# Tuning a nanobody against a cyclic-phosphate processing Receiver domain-containing protein

Target sequence: MKLWVDDVRKPPSNEYAWAKTVDGAKSMIEVFREKGEQIVIDLDHDAGDYVNQGGDYIKILDWMEEQGINDIAIHLHTMNVVGRENMRRIIQHNGWKQIY

Starting nanobody: QVQLVESGGGLVQAGGSLRLSCAASGRTLSNYVVGWFRQAPGKEREIVGAINSGDDSTYYADSVRGRVTISRDYAQNTVYLQMNSLKPEDTAVYYCAAVPLGGGYTRPGSRPELYWGQGTQVTVSS

Backbone model:
Amino acid sequence: MKLWVDDVRKPPSNEYAWAKTVDGAKSMIEVFREKGEQIVIDLDHDAGDYVNQGGDYIKILDWMEEQGINDIAIHLHTMNVVGRENMRRIIQHNGWKQIY
Amino acid sequence: QVQLVESGGGLVQAGGSLRLSCAASGRTLSNYVVGWFRQAPGKEREIVGAINSGDDSTYYADSVRGRVTISRDYAQNTVYLQMNSLKPEDTAVYYCAAVPLGGGYTRPGSRPELYWGQGTQVTVSS
Repeated sequence: MKLWVDDVRKPPSNEYAWAKTVDGAKSMIEVFREKGEQIVIDLDHDAGDYVNQGGDYIKILDWMEEQGINDIAIHLHTMNVVGRENMRRIIQHNGWKQIY
Repeated sequence: QVQLVESGGGLVQAGGSLRLSCAASGRTLSNYVVGWFRQAPGKEREIVGAINSGDDSTYYADSVRGRVTISRDYAQNTVYLQMNSLKPEDTAVYYCAAVPLGGGYTRPGSRPELYWGQGTQVTVSS
């Protein structure tokens, strides 16, 4: 199951769920995790107008670390160079699977 | 806490349609993500689709995409699953589940707390 997290850009195909907020993304992940199937999340960094509903999208990675969620594969589609590097460091530190 | 009751299941011929309802009480569904799941005999429970109240987006699993639609009636506090072009492999017990926006985890390392309905049987005859 694939979750696209972006405030503006639409997903590449209709097989993705789309979340615009951190709070919505967390809840969608919980729904997906109920069945135990592999989850891929595909993240931007900047939440734009949606930042007041949980922060920028790096907060999803902070939440996964806090909750001990280690079985989600992550792709980064952000063009924010600093944000991308900060997110990559969290992924690497936790040993999570990153998709390129 | 939210309580959910599914209804609308039944026996239908292949190619037919059914609309399932997930009626909520105790809390409004506007602060939840609502998922539809199904469990066929001898199979594990699988997601059918979901609706996100935060941005009104929907998700559909590959096995049902193009054949199902999830919608809400905020006044009735109800989420619907419209199923069309039903096939015998759609035979299952269908469940709705709700997760609060921001997540249902209470402690690090715990399971998320989803609120489940009792289920409604859908049987598709050939």

The site on this Receiver domain-containing protein centers on a helical stretch from D23 to K35, with nonpolar M28, V31 and F32 among polar neighbors. Target residues M1 and N14 to K20 form one flank, and W63, E66 and Q67 the other. All structures and outcomes here are computed predictions, untested by experiment.

Numbering runs sequentially along each chain, without an antibody scheme. Mutations are always in the nanobody, and each variant is compared with its parent sequence, the best design so far.

1. Problem: Framework G35 only grazes target V31. What does G35R do? Solution: It is strongly disfavored by the calculation, and no reliable binding pose emerges. Arginine probably lacks room against the helix.

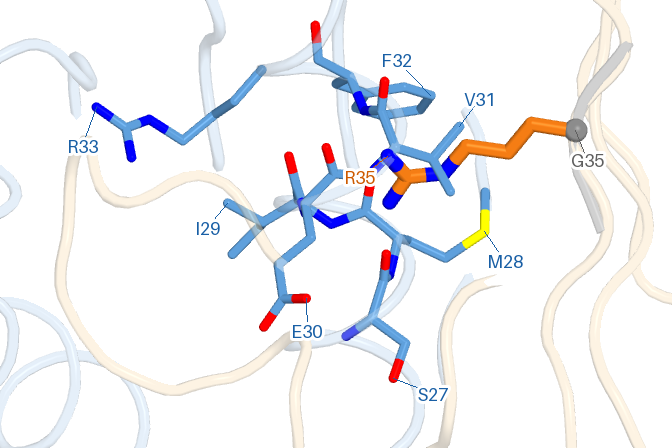
G35R overlaid on the parent pose near target V31, with old side chains gray, new ones orange and target residues blue. In every panel, a dashed line is a polar contact in that particular model; the discussion ignores those that don't recur across predictions.

2. Problem: Y59 in CDR2 rests against target M1, A17 and F32, while the backbone of P100 in CDR3 hydrogen-bonds to target S27. How do Y59T and P100L fare? Solution: The pair is predicted to impair binding severely, leaving the pose uncertain. Lost aromatic packing may contribute, though neither mutation is isolated.

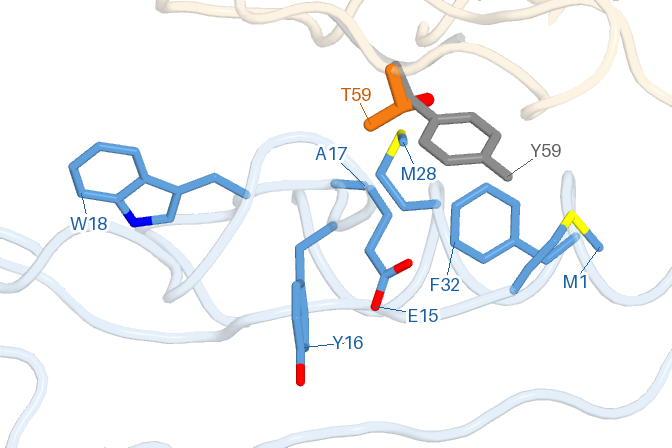
Y59T overlaid on the parent pose beside target M1, A17 and F32.

3. Problem: In CDR3, V99 contacts target S27 and V31, L101 brushes D23, G24 and S27, and P108 skims E66 and Q67. What about V99K, L101Y and P108Q? Solution: This variant comes out far behind in the prediction, with no dependable pose. Placing a charge beside nonpolar V31 is one possible cause.

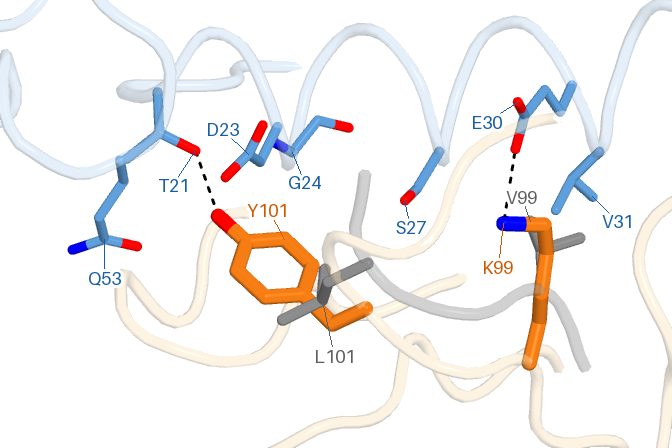
L101Y and V99K near target D23, S27 and V31.

4. Problem: The backbones of CDR3 residues G102 and G103 hydrogen-bond to target S27, and G102 also bonds to the backbone of target D23. What follows from G102L with G103I? Solution: They are predicted to be highly deleterious, and the complex is poorly defined. Bulky side chains may prevent the loop's close approach.

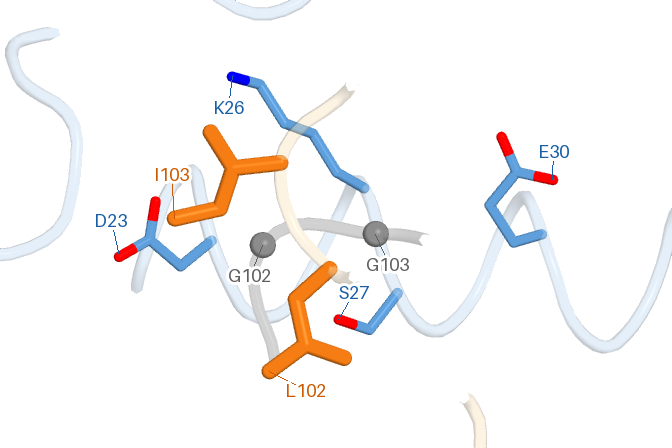
G102L and G103I beside target D23, K26 and S27.

5. Problem: V99 lies against target S27 and V31. How does the similarly sized V99T compare? Solution: It is disfavored by the calculation. Threonine keeps the S27 contact and hydrogen-bonds to target E30, while nanobody L114 takes over contact with V31. The new bond may not repay the cost of partly burying a hydroxyl.

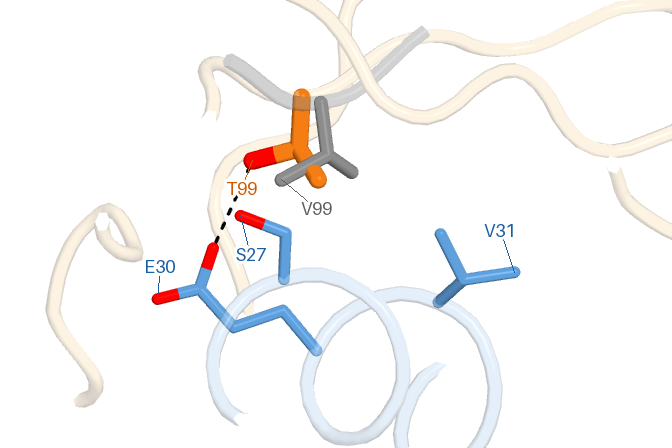
V99T with target S27, E30 and V31.

6. Problem: S57 in CDR2 hydrogen-bonds to the backbone of target W18. What happens with S57R? Solution: It is predicted to be very damaging, and no convincing pose remains. A short hydroxyl side chain likely fits against this strand where a long arginine cannot.

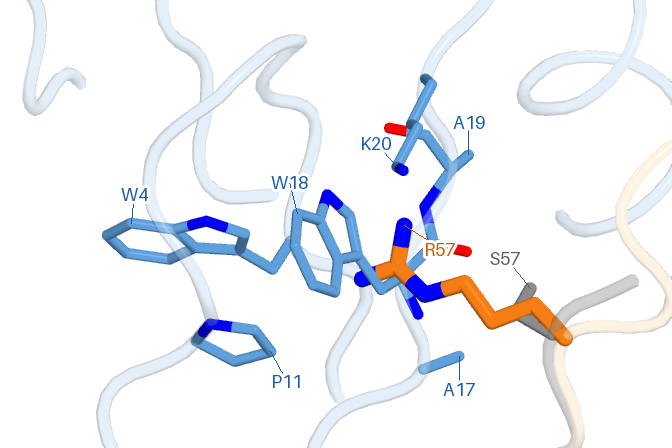
S57R overlaid on the parent pose near target A17, W18 and A19.

7. Problem: V99 meets target S27 and V31 with a compact side chain. What does V99Y bring? Solution: It comes out far behind in the prediction, without a settled pose. Alongside the threonine result, this suggests that the position needs something both small and nonpolar.

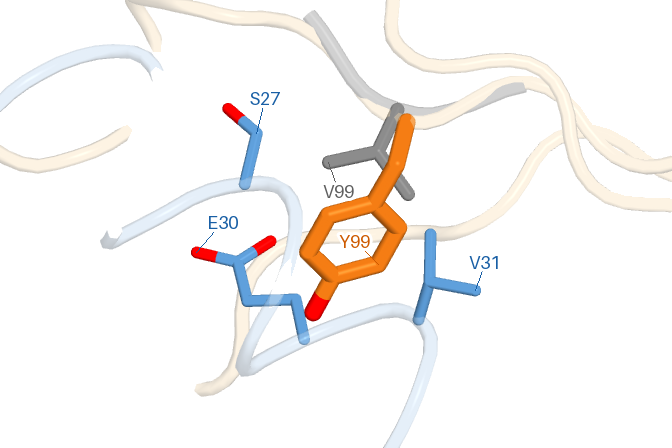
V99Y overlaid on the parent pose by target S27, E30 and V31.

8. Problem: P108 lightly touches target E66 and Q67. Does P108S matter? Solution: It is predicted to be neutral, and the parent sequence stays. Serine makes no lasting target contact, so proline's light touch probably contributes little.

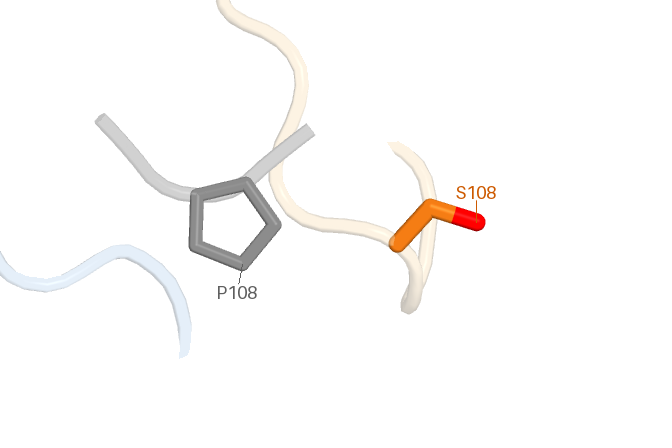
P108S with the parent overlaid on the new pose and no target residue close enough to draw.

9. Problem: In CDR2, A50 contacts target M28 and D55 hydrogen-bonds to the target's K20 backbone. Y105 in CDR3 lies against target E30, W63 and Q67 and hydrogen-bonds to R33. How do A50L, D55F and Y105F fare? Solution: They are strongly disfavored by the calculation, with no trustworthy pose. Crowding at M28 or lost hydrogen bonds could be responsible.

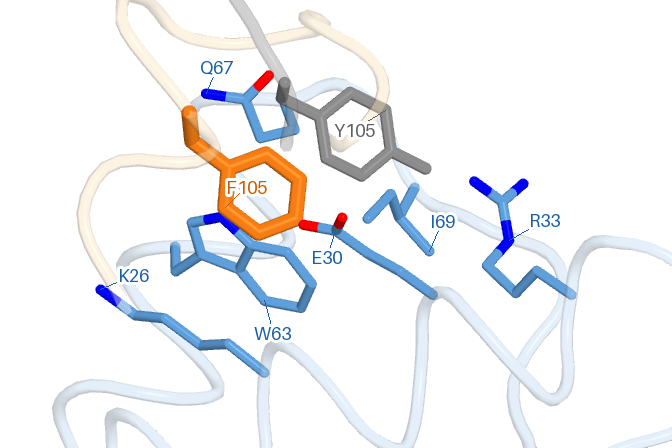
Y105F overlaid on the parent pose among target E30, R33, W63 and Q67.

10. Problem: In CDR2, N52 grazes target A19, G24 and M28, while S53 has no stable contact. What do N52D and S53F do? Solution: They are predicted to impair binding greatly, and the nanobody's placement becomes uncertain. A charge near M28 may be costly, but the sparse contacts explain little.

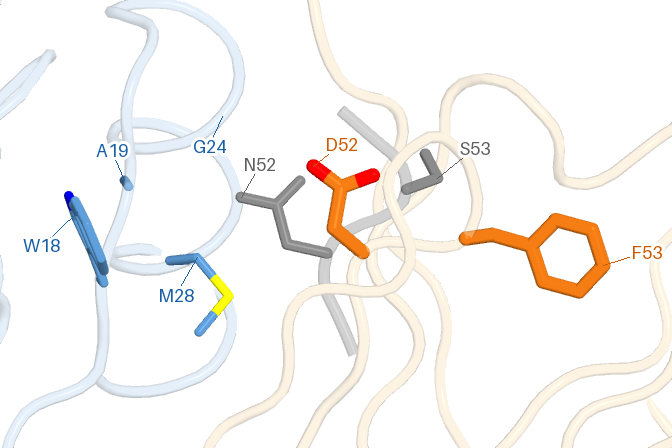
N52D and S53F overlaid on the parent pose near target A19, G24 and M28.

11. Problem: Y59 covers target M1, A17 and F32, G102 bonds to target D23 and S27, and R107 in CDR3 brushes target Q67. What about Y59L, G102M and R107Y? Solution: The set is predicted to be highly deleterious, yielding no reliable pose. Losing the ring or the glycine would fit earlier results.

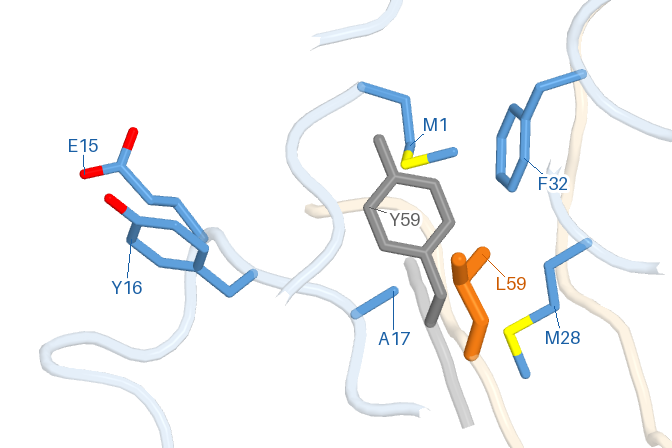
Y59L beside target M1, A17 and F32.

12. Problem: A50 meets target M28, D55 the target's K20 backbone, and Y105 target E30, R33, W63 and Q67. How do A50N, D55G and Y105F compare? Solution: They come out far behind in the prediction, with the pose unresolved. Y105F is shared with variant 9, but both variants also alter positions 50 and 55, so the cause remains open.

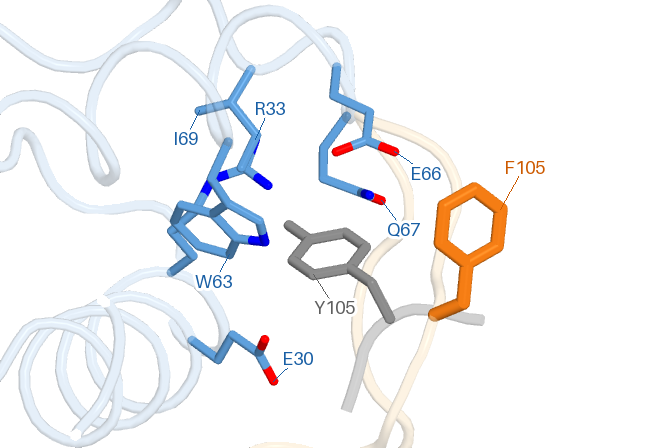
Y105F overlaid on the parent pose near target R33, W63 and Q67.

13. Problem: P100 bonds through its backbone to target S27, L101 skims target D23, G24 and S27, and P112 in CDR3 rests on target E30. What follows from P100V, L101H and P112S? Solution: They are predicted to be very damaging, and no clear pose forms. Removing both prolines may loosen CDR3.

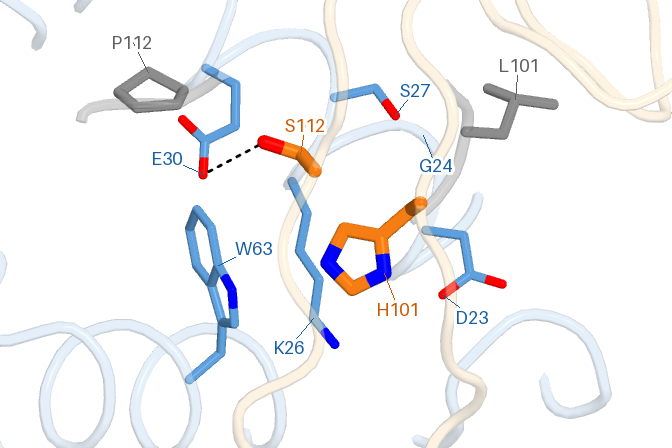
L101H and P112S with target D23, S27 and E30.

14. Problem: D55 hydrogen-bonds to the backbone of target K20. What does D55R do alone? Solution: It is predicted to impair binding, and the pose is uncertain. Arginine's side chain cannot accept a backbone hydrogen bond as aspartate can, a plausible reason.

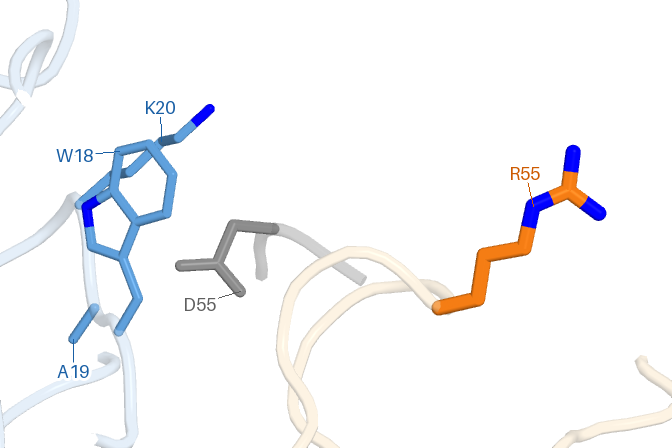
D55R overlaid on the parent pose beside target W18, A19 and K20.

15. Problem: The P100 backbone bonds to target S27, and L114 in CDR3 touches target E34. How do P100E and L114F fare? Solution: The pair is predicted to improve binding and gives the new parent sequence. E100 keeps the backbone bond, while F114 spans target E30, V31 and E34. Nanobody S110 gains a backbone hydrogen bond to target Q67, and R111 a salt bridge to target E30. Broader helix coverage may explain the gain, though neither mutation is tested alone.

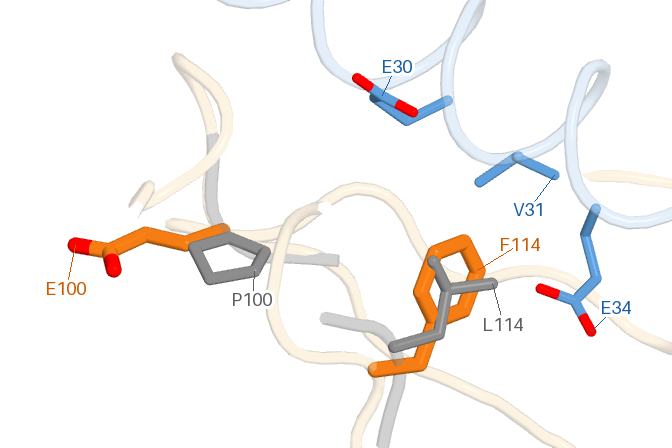
L114F and P100E with target E30, V31 and E34.

16. Problem: G102 makes backbone hydrogen bonds to target D23 and S27. What happens with G102W? Solution: It is strongly disfavored by the calculation. Tryptophan contacts target K26, S27 and W63 and keeps the S27 bond, but the D23 bond disappears. Nanobody G103 also loses S27, and Y105 loses E30, suggesting that bulk displaces the loop.

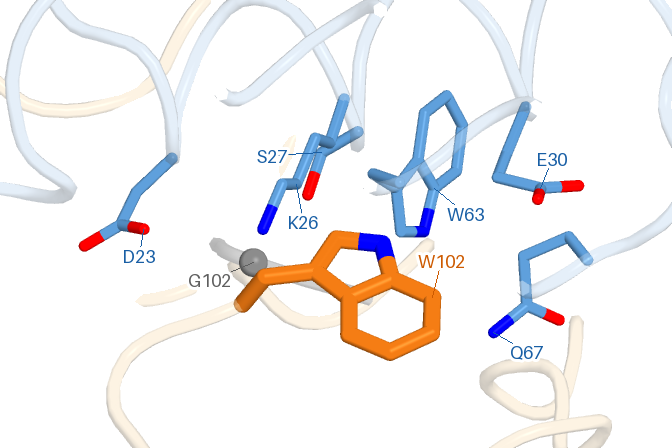
G102W among target D23, K26, S27 and W63.

17. Problem: The E100 backbone bonds to target S27, while T106 and E113 in CDR3 have no stable target contact. What about E100P, T106S and E113K? Solution: They are predicted to be beneficial and are carried forward. Restored P100 keeps the bond, and S106 and K113 stay off the target. Nanobody S57 and V99 lose packing against target W18 and V31, respectively, and the R111 salt bridge goes. The contacts do not explain this gain.

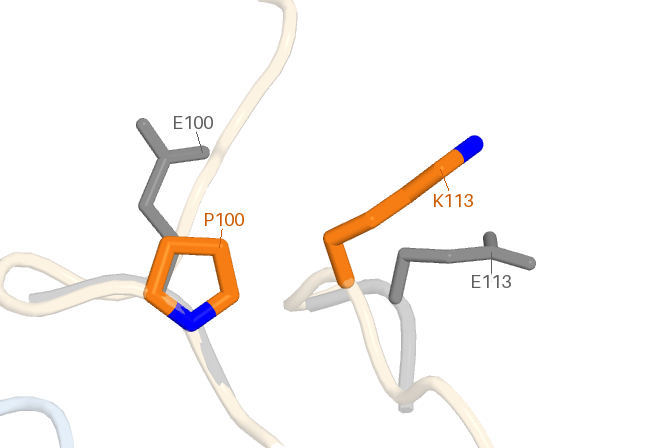
E100P and E113K, with no target residue close enough to draw.

18. Problem: S53 in CDR2 makes no lasting target contact. Does S53L change anything? Solution: It comes out ahead in the prediction and joins the parent sequence. Leucine makes no lasting contact either, and Y59 loses its contact with target M1. Any benefit is presumably indirect, perhaps through loop shape.

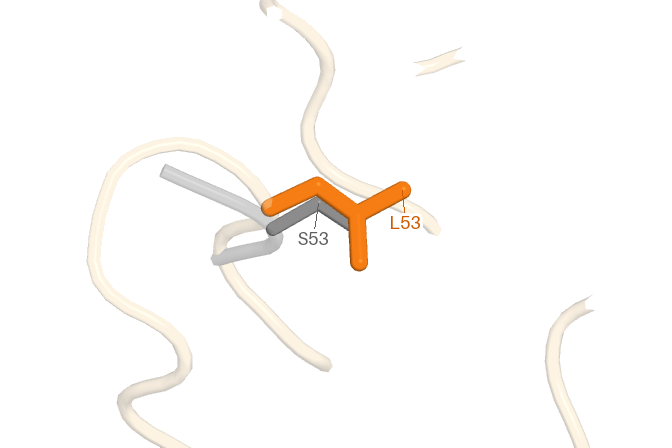
S53L, with no target residue close enough to draw.

19. Problem: Y105 now hydrogen-bonds to target E30 and W63 and lies against both and Q67, while P112 touches target E30. What do Y105G and P112V do? Solution: They are predicted to be severely damaging. V112 still touches E30, but G105 offers only a backbone bond to Q67, and nanobody G109 and S110 lose theirs. The tyrosine may support this whole stretch, although its loss is not isolated.

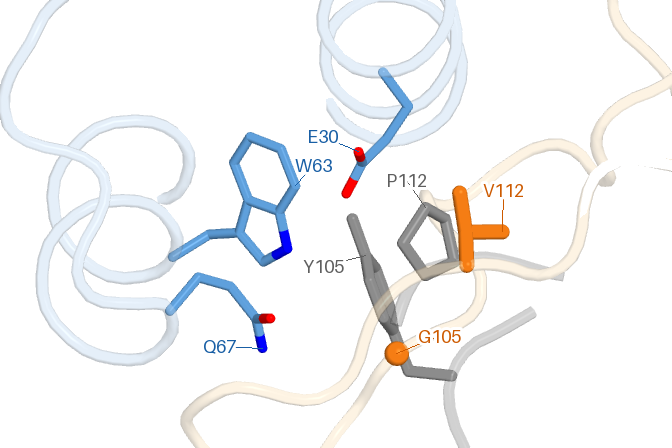
Y105G and P112V beside target E30, W63 and Q67.

The best design is variant 18, carrying S53L, T106S, E113K and L114F. It comes out far ahead of the start in the prediction, with a confidently modelled interface.

Final nanobody: QVQLVESGGGLVQAGGSLRLSCAASGRTLSNYVVGWFRQAPGKEREIVGAINLGDDSTYYADSVRGRVTISRDYAQNTVYLQMNSLKPEDTAVYYCAAVPLGGGYSRPGSRPKFYWGQGTQVTVSS

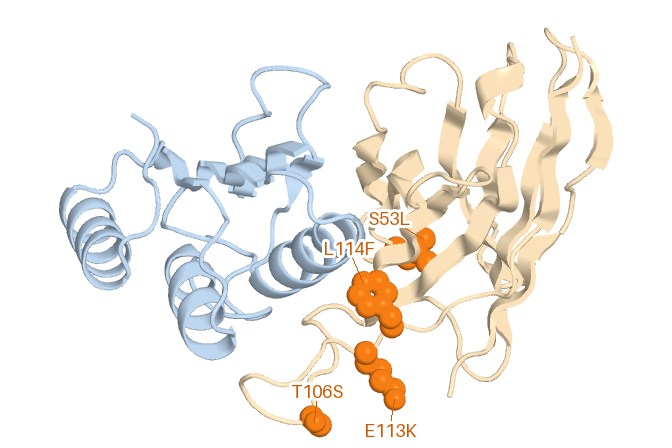
The final complex, with the target pale blue, the nanobody pale orange and side chains that differ from the start as orange spheres.

For this target, the predictions favor a CDR3 backbone that hugs the helix, with P100, G102 and G103 bonding to target S27. Glycine appears especially important at 102, and compact, nonpolar valine at 99. The favored designs place tyrosine at 105 against target E30, W63 and Q67, and phenylalanine at 114 across target E30, V31 and E34, although the evidence for both comes from combined mutations.

Around that core, the model covers target M28, V31 and F32 with nanobody V33, A50, F37, I47 and Y59, and pairs framework E44 and R45 with target K35 and E34. It prefers short, polar serine at 57 and aspartate at 55. The changes to avoid, according to the predictions, are arginine at 35, 55 or 57, bulk at 102, and a polar or large side chain at 99. Positions without direct contact also deserve attention, as the predicted benefit of leucine at 53 shows.